# Tuning a minibinder against ribosomal RNA large subunit methyltransferase H

The target is ribosomal RNA large subunit methyltransferase H from Veillonella.

Target sequence: MKFSIYCIGKLKEPYLREGVAEFVKRLQPYGGVTITELPESKLGDKPSPSDKQKALYDEGQRLLKYCNPQAFVVLLDVYGKQMSSEELAKRISELEVQGHSEMIFFIGGAFGVSEELRQRAQWKLSISPMTFTHQMVRLVLVEQLYRACKINRNEPYHW

Starting binder: GKYFNLDSEEDREEAAKYFEEEFLKIGKELGVDLESYFKNDKKGKVFLTLAQWRMMQAVNQGATEEELDELFIQRIEDFKAELSN

Structure prediction before any mutation:
Amino acid sequence: MKFSIYCIGKLKEPYLREGVAEFVKRLQPYGGVTITELPESKLGDKPSPSDKQKALYDEGQRLLKYCNPQAFVVLLDVYGKQMSSEELAKRISELEVQGHSEMIFFIGGAFGVSEELRQRAQWKLSISPMTFTHQMVRLVLVEQLYRACKINRNEPYHW
Amino acid sequence: GKYFNLDSEEDREEAAKYFEEEFLKIGKELGVDLESYFKNDKKGKVFLTLAQWRMMQAVNQGATEEELDELFIQRIEDFKAELSN
């Protein structure tokens, strides 16, 4: 399974950049992961509700350009389904058996995601019901994908 | 155990501090100097972040105090194994 992560904004903390890079490296033998960072919308100090809606729409349209019709699309959503690491690993294995070769994970920015992107997502996954920053979600996601790969191959994992 | 409302940044910061202190305490009891790694080592900072996330998730899912204690120990043992590689 090839993993693709599309997200808004850059990692601000050096340890987050290094942590994410470590798990990207560890994922290479298992099909790999690519991470694409899209620019954050610039809204100024006091955006109106319509300014926020336009920013979300524009962000959603940029993200939807990467939605290959053959890829399985997952949206990271606080209100999505929570899964254990074992459940996530099982779901990934089931998709491979069904003939999927790519999963796309979307992590929205500070304002959330557009309705169009929500409708395109085939899964809505919650890493935690807690409101983690979208940057911390990125680190947790790459670690959980690596853990799922180890589980599916019955290999020991020391993190 | 301590109840956390993890919906606000302040509550998450308080929970993160509590879990770091518990990791330090249990690490000391197991003979592991986690303080040096959390402050000075990039792998230690990554470990602390992921371990704090895992503990918060367990609390939110209703883990008992005994289950939390087992998770603290398991995370420390996993970190020790990582250092050996």
């Amino acid at each position: 399974m090839k993993f693709s992560i599309y997200c808004i904004g850059k990692l601000k903390e050096p340890y987050l950049r290094e942590g994410v890079a470590e798990f990207v490296k560890r994922l290479q033998p298992y099909g790999g992961v690519t991470i694409t960072e899209l620019p954050e919308s610039k809204l100024g100090d006091k955006p109106s509700p319509s300014d926020k809606q336009k920013a979300l729409y524009d962000e959603g349209q940029r993200l939807l350009k990467y939605c290959n019709p053959q890829a399985f699309v997952v949206l990271l959503d606080v209100y999505g389904k929570q899964m254990s690491s074992e459940e996530l690993a099982k779901r990934i294995s089931e998709l491979e058996v069904q003939g999927h070769s790519e999963m796309i994970f979307f992590i929205g920015g500070a304002f959330g995601v557009s309705e169009e992107l929500r409708q395109r997502a085939q899964w809505k996954l919650s890493i935690s019901p807690m409101t983690f920053t979208h940057q911390m979600v990125r680190l947790v996601l790459v670690e959980q994908l690596y853990r799922a790969c180890k589980i599916n191959r019955n290999e020991p994992y020391h993190w | 155990g301590k109840y956390f409302n993890l919906d606000s940044e302040e509550d998450r910061e308080e929970a993160a501090k509590y879990f770091e202190e518990e990791f330090l305490k249990i690490g000391k009891e197991l003979g592991v100097d986690l303080e040096s790694y959390f402050k000075n080592d990039k792998k230690g900072k990554v470990f602390l972040t992921l371990a704090q996330w895992r503990m918060m998730q367990a609390v939110n899912q209703g883990a008992t105090e005994e289950e939390l204690d087992e998770l603290f120990i398991q995370r420390i043992e996993d970190f020790k194994a990582e250092l050996s590689n």

All structures and binding effects described here are computed predictions, and experiments might tell a different story.

## 1. R12Q

R12Q, in the binder's first helix, is predicted to be strongly beneficial. The arginine has no lasting contact with the target, whereas the glutamine rests against target loop residues P129 and M130 and hydrogen bonds to the M130 backbone. Binder E13 also picks up target T131. A shorter, neutral amide probably suits this stretch of backbone better than a long, charged side chain. This mutant becomes the parent for the next mutation.

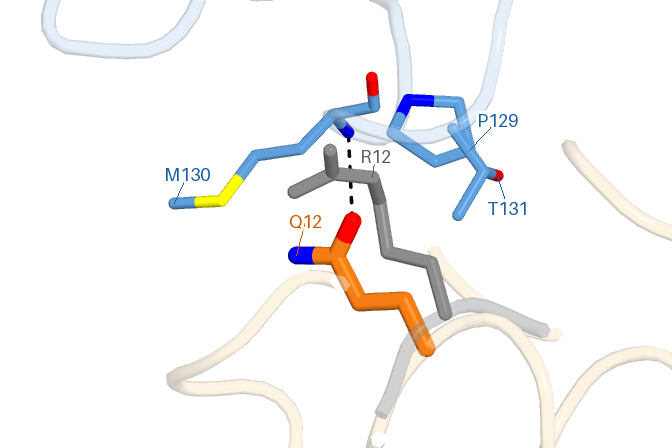
R12Q beside target P129, M130 and T131, with the old binder laid onto the new pose, the old side chain gray, the new one orange and target residues blue. These views use one predicted model apiece and draw its polar contacts as dashes; the discussion ignores those that don't recur across predictions.

## 2. E82D

Shortening an acidic side chain in helix 4 with E82D is predicted to be neutral. The glutamate forms a salt bridge with target R26 and leans on target W159. The aspartate keeps the charge but loses the bridge and only grazes W159, which suggests that neither contact is essential. The parent keeps E82.

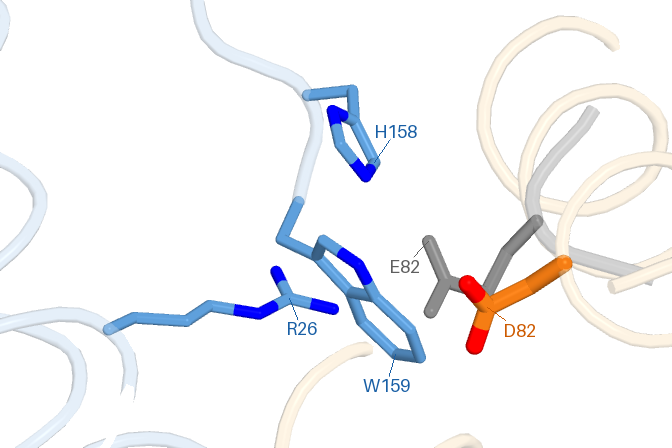
E82D with target R26, H158 and W159.

## 3. K43I, L50M and Q61T

Together, the helix 3 mutations K43I, L50M and Q61T are predicted to be strongly deleterious. In the parent, L50 nestles among target F23, L139, V140, E143 and W159, while K43 brushes target W159 and Q61 meets target S84. The mutant cannot be placed reliably on the target, so its contacts are unknown. Disturbing the well-surrounded leucine is a plausible cause, but any of the three could contribute. None is kept.

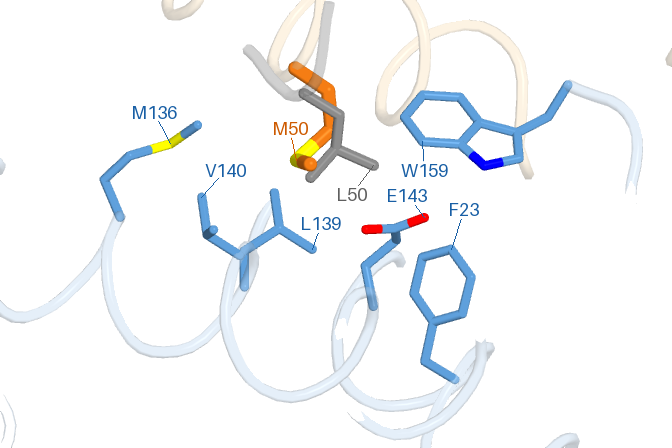
L50M among target F23, M136, L139, V140, E143 and W159.

## 4. R75Q

For R75Q, in helix 4, the predicted effect is neutral. The arginine lies against target W159 and hydrogen bonds to its backbone, but also sits near the positive charge of target R147. Glutamine gives up all of this, while binder F79 gains contact with W159. Relief from repulsion may offset the lost bond. The parent is unchanged.

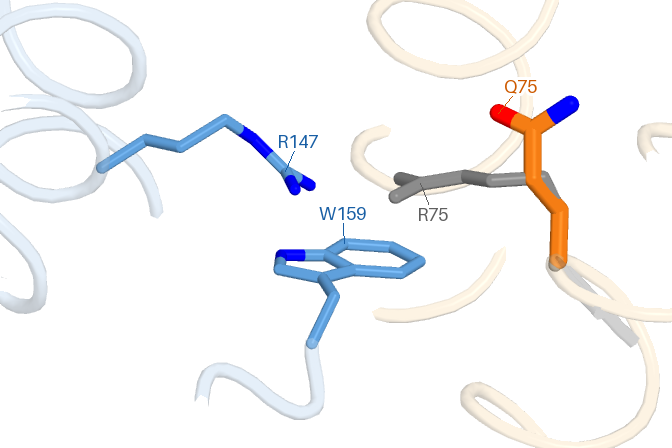
R75Q with target R147 and W159.

## 5. K42N

K42N, in helix 3, is predicted to be beneficial. The lysine stretches along P14, Y15 and E18 on a target helix, forming a salt bridge with E18. Asparagine still touches Y15 and E18 and replaces the bridge with a hydrogen bond. A short polar side chain has less freedom to lose on binding, which may make this a favorable trade. N42 joins Q12 in the new parent.

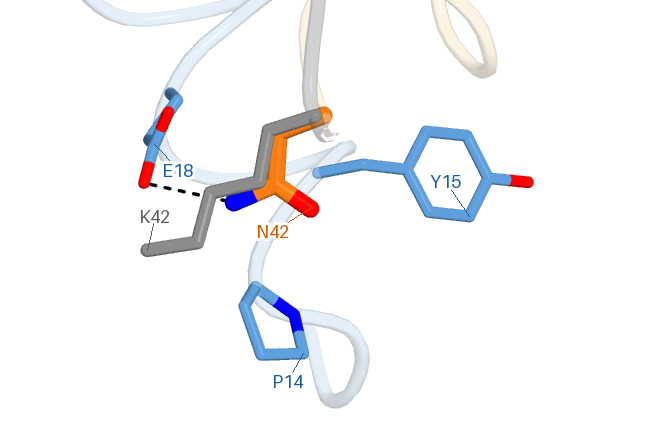
K42N beside target P14, Y15 and E18.

## 6. Q52L

The prediction for Q52L is neutral. Although position 52 lies in helix 3, which supplies much of the interface, neither glutamine nor leucine makes a steady contact with the target. The added hydrophobic surface apparently has nothing there to bury itself against. Q52 stays.

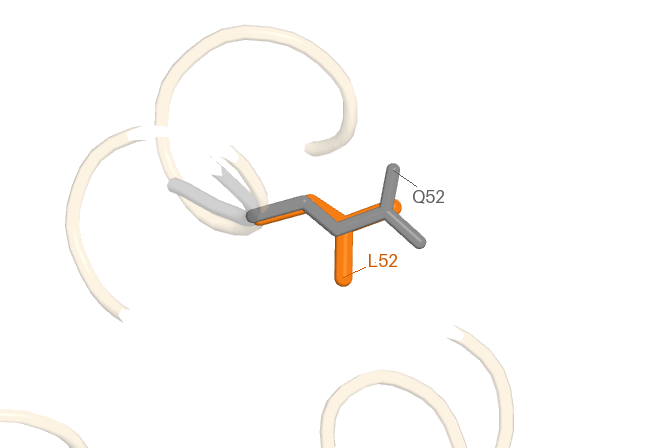
Q52L, with no target residue close enough to draw.

## 7. K45V

K45V, also in helix 3, is predicted to be strongly deleterious. Both side chains touch target Y15, so the local contacts do not explain the drop. Farther away, binder Q12 shifts its hydrogen bond from the backbone of target M130 to that of T131. Valine branches close to the backbone and favors helices less than lysine does, which might unsettle this segment. The parent retains K45.

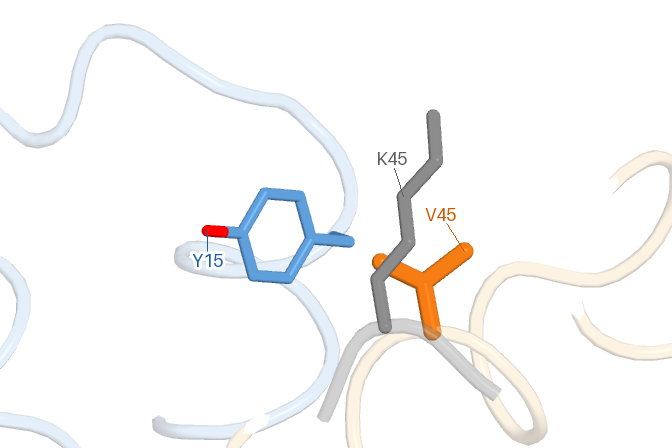
K45V next to target Y15.

## 8. Q12H, L50W and Q57W

Combining Q12H in helix 1 with L50W and Q57W in helix 3 is predicted to be strongly deleterious. In the parent, Q12 bonds to the target's M130 backbone, L50 occupies the patch around target F23, L139 and V140, and Q57 skims target M83, S85 and Q144. No trustworthy bound arrangement emerges for the mutant. Two tryptophans may crowd the interface, or histidine may fail to replace the amide, but these effects cannot be separated. All three are discarded.

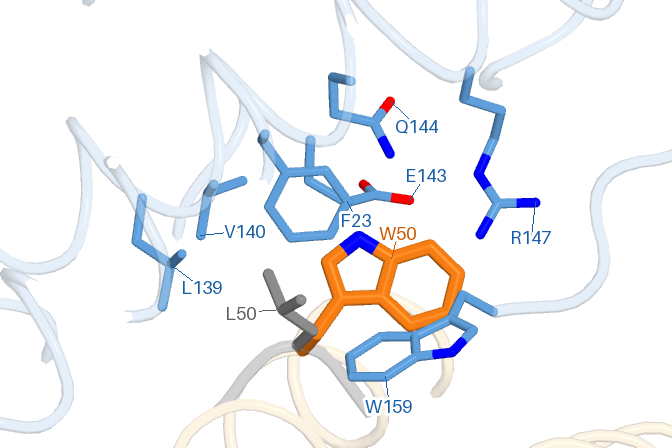
L50W, with the mutant laid onto the parent's pose, among target F23, L139, V140, E143, Q144, R147 and W159.

## 9. E9I, K45E and E82M

The mutant carrying E9I, K45E and E82M, in helices 1, 3 and 4 respectively, is predicted to be deleterious. Position 9 still touches target M130, and position 45 still touches target Y15 despite its reversed charge. Methionine at 82 loses both the salt bridge to target R26 and the contact with target W159. Since E82D loses that bridge at no predicted cost, its absence is unlikely to be the whole explanation. The parent stands.

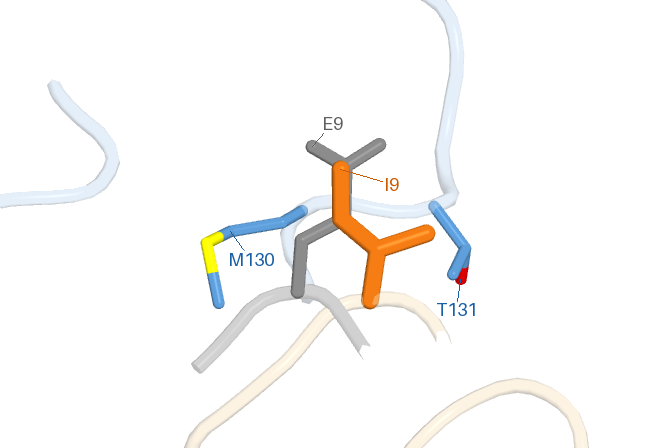
E9I beside target M130 and T131.

## 10. E9Y

Placing an aromatic ring in helix 1 with E9Y is predicted to be neutral. The glutamate contacts target M130, and the tyrosine reaches both M130 and T131. Covering more of this loop from position 9 seems to add little, and the mutation is not carried forward.

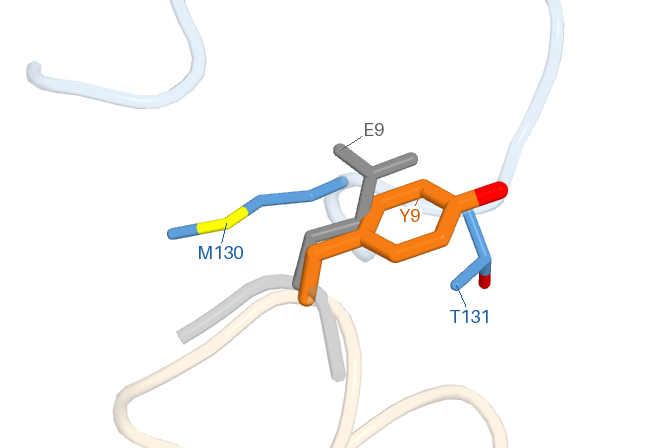
E9Y beside target M130 and T131.

## 11. W53N, R54D and Q61K

W53N, R54D and Q61K, all in helix 3, are together predicted to be beneficial. The tryptophan at 53 spreads over target I127, S128, P129, F132 and V140 and bonds to the I127 backbone. The smaller asparagine keeps the F132 contact and hydrogen bonds to S128.

At 54, an arginine close to the like-charged target R147 gives way to an aspartate that forms a salt bridge with it. D54 also touches and hydrogen bonds to target W159, though it lies near the negative charge of target E143. At 61, a glutamine that hardly reaches target S84 becomes a lysine paired with target E86. Better charge matching plausibly outweighs the lost aromatic packing, but no single mutation can take the credit. All three enter the parent.

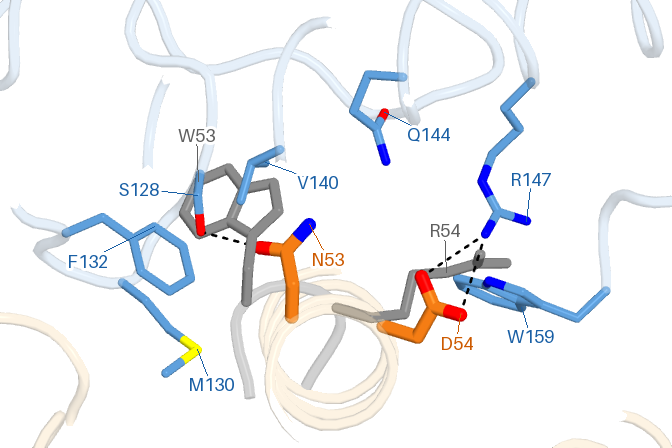
W53N and R54D with target S128, M130, F132, V140, Q144, R147 and W159.

## 12. L50N

A strongly deleterious effect is predicted for L50N, in the middle of helix 3. Leucine fits against target F23, L139, V140 and E143, and with asparagine the binder has no dependable position on the target. Burying an amide in this largely hydrophobic patch would probably cost hydrogen bonds to water without replacing them. This mutant isolates position 50, lending weight to the suspicion that L50M and L50W contribute to the earlier losses. L50 remains.

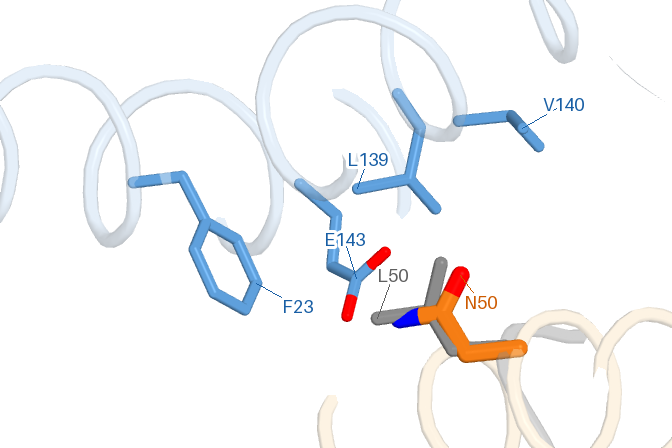
L50N, with the mutant laid onto the parent's pose, among target F23, L139, V140 and E143.

## 13. K43L

K43L, in helix 3, is predicted to be deleterious. The lysine makes only glancing contact with target E18, while leucine presses against both E18 and E22. Elsewhere, binder D54 loses its hold on target W159. Replacing a positive charge with a hydrocarbon beside two glutamates is probably a poor chemical match, even though it adds contact. The parent keeps K43.

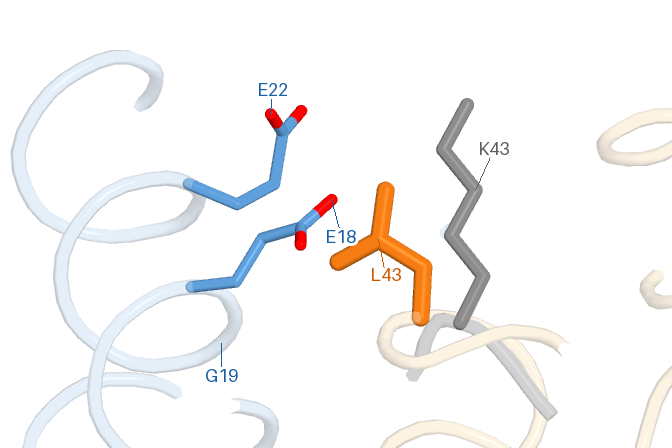
K43L beside target E18, G19 and E22.

## 14. Q12I, N42A and Q57Y

As a set, Q12I in helix 1 and N42A and Q57Y in helix 3 are predicted to be strongly deleterious. Isoleucine touches target M130 but cannot make the hydrogen bonds that Q12 now forms with target P129 and T131. Alanine likewise forfeits the bond from N42 to target E18. Tyrosine exchanges the bond from Q57 to target S85 for bonds to the backbone of target M83 and I127, and binder D54 again lets go of target W159. Removing two previously favorable amides is a likely cause, although the tyrosine may share the blame. The set is dropped.

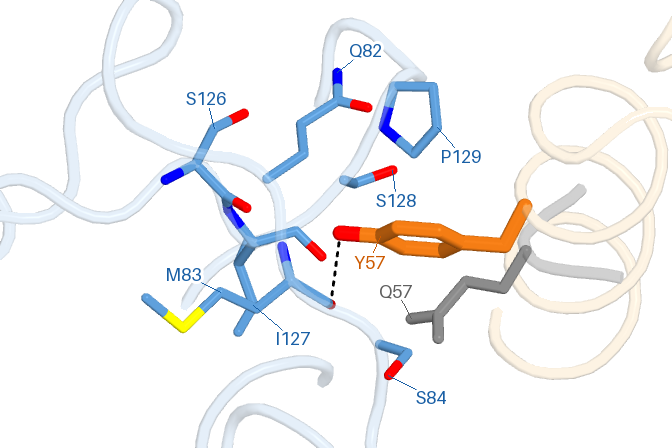
Q57Y with target Q82, M83, S84, S126, I127, S128 and P129.

## 15. N85Q

N85Q, at the binder's C-terminus, is predicted to be neutral. Neither amide engages the target in any sustained way from this loop position, so one extra methylene group presumably matters little. N85 is retained.

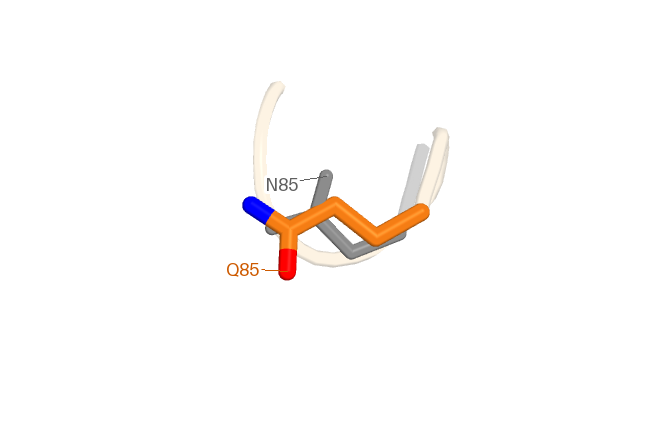
N85Q, with no target residue near enough to show.

## 16. E82I

In helix 4, E82I is predicted to be deleterious. The salt bridge to target R26 is replaced by a contact with target W159. Meanwhile, binder D54 loses its contacts with W159, and binder Q57 loses its hydrogen bond to target S85. Since aspartate is tolerated at 82 without the bridge, the cost may come from removing the negative charge or from rearranging the contacts around W159. The parent keeps E82.

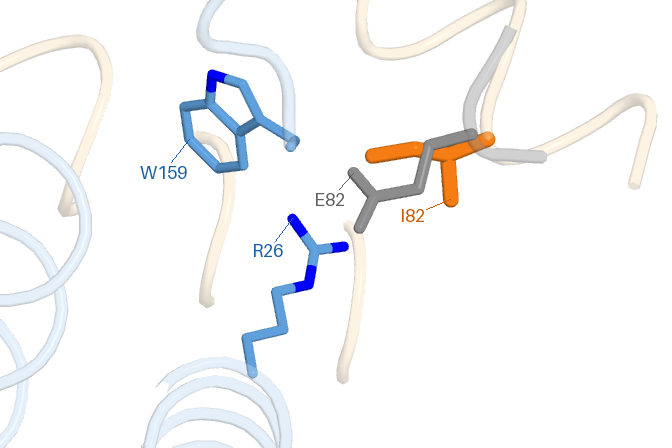
E82I with target R26 and W159.

## The best design and what the target favors

The best design carries R12Q, K42N, W53N, R54D and Q61K. It is predicted to be a far better binder than the starting design, and its interface is modelled with confidence.

Final sequence: GKYFNLDSEEDQEEAAKYFEEEFLKIGKELGVDLESYFKNDNKGKVFLTLAQNDMMQAVNKGATEEELDELFIQRIEDFKAELSN

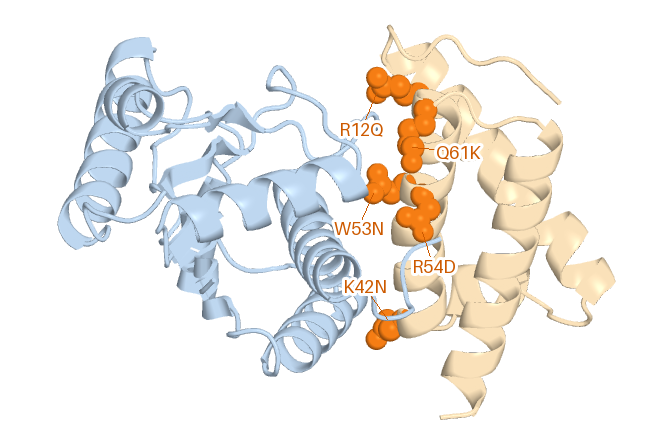
The whole final complex, with the target pale blue, the binder pale orange and the side chains that differ from the start as orange spheres.

The predictions favor a hydrophobic center on helix 3, with binder L50 against target F23, L139 and V140, flanked by binder V46 and T49. Around it they favor hydrogen-bonding amides: glutamine at 12 for the target loop from P129 to T131, and asparagine at 42 for target E18. Binder N53, D54 and K61 are favored as a group, pairing with target S128, R147 and E86 respectively.

They also favor keeping lysines at binder positions 43 and 45 and an acidic residue at 82, since single hydrophobic replacements at each are predicted to weaken binding. Asparagine at 50 is strongly disfavored, and methionine or tryptophan there is suspect, though both appear only alongside other mutations. The single mutations at 9, 52, 75 and 85 make no appreciable difference. Overall, predicted binding to this target appears to gain more from matching its charges and hydrogen-bonding groups than from adding hydrophobic contact at the edges.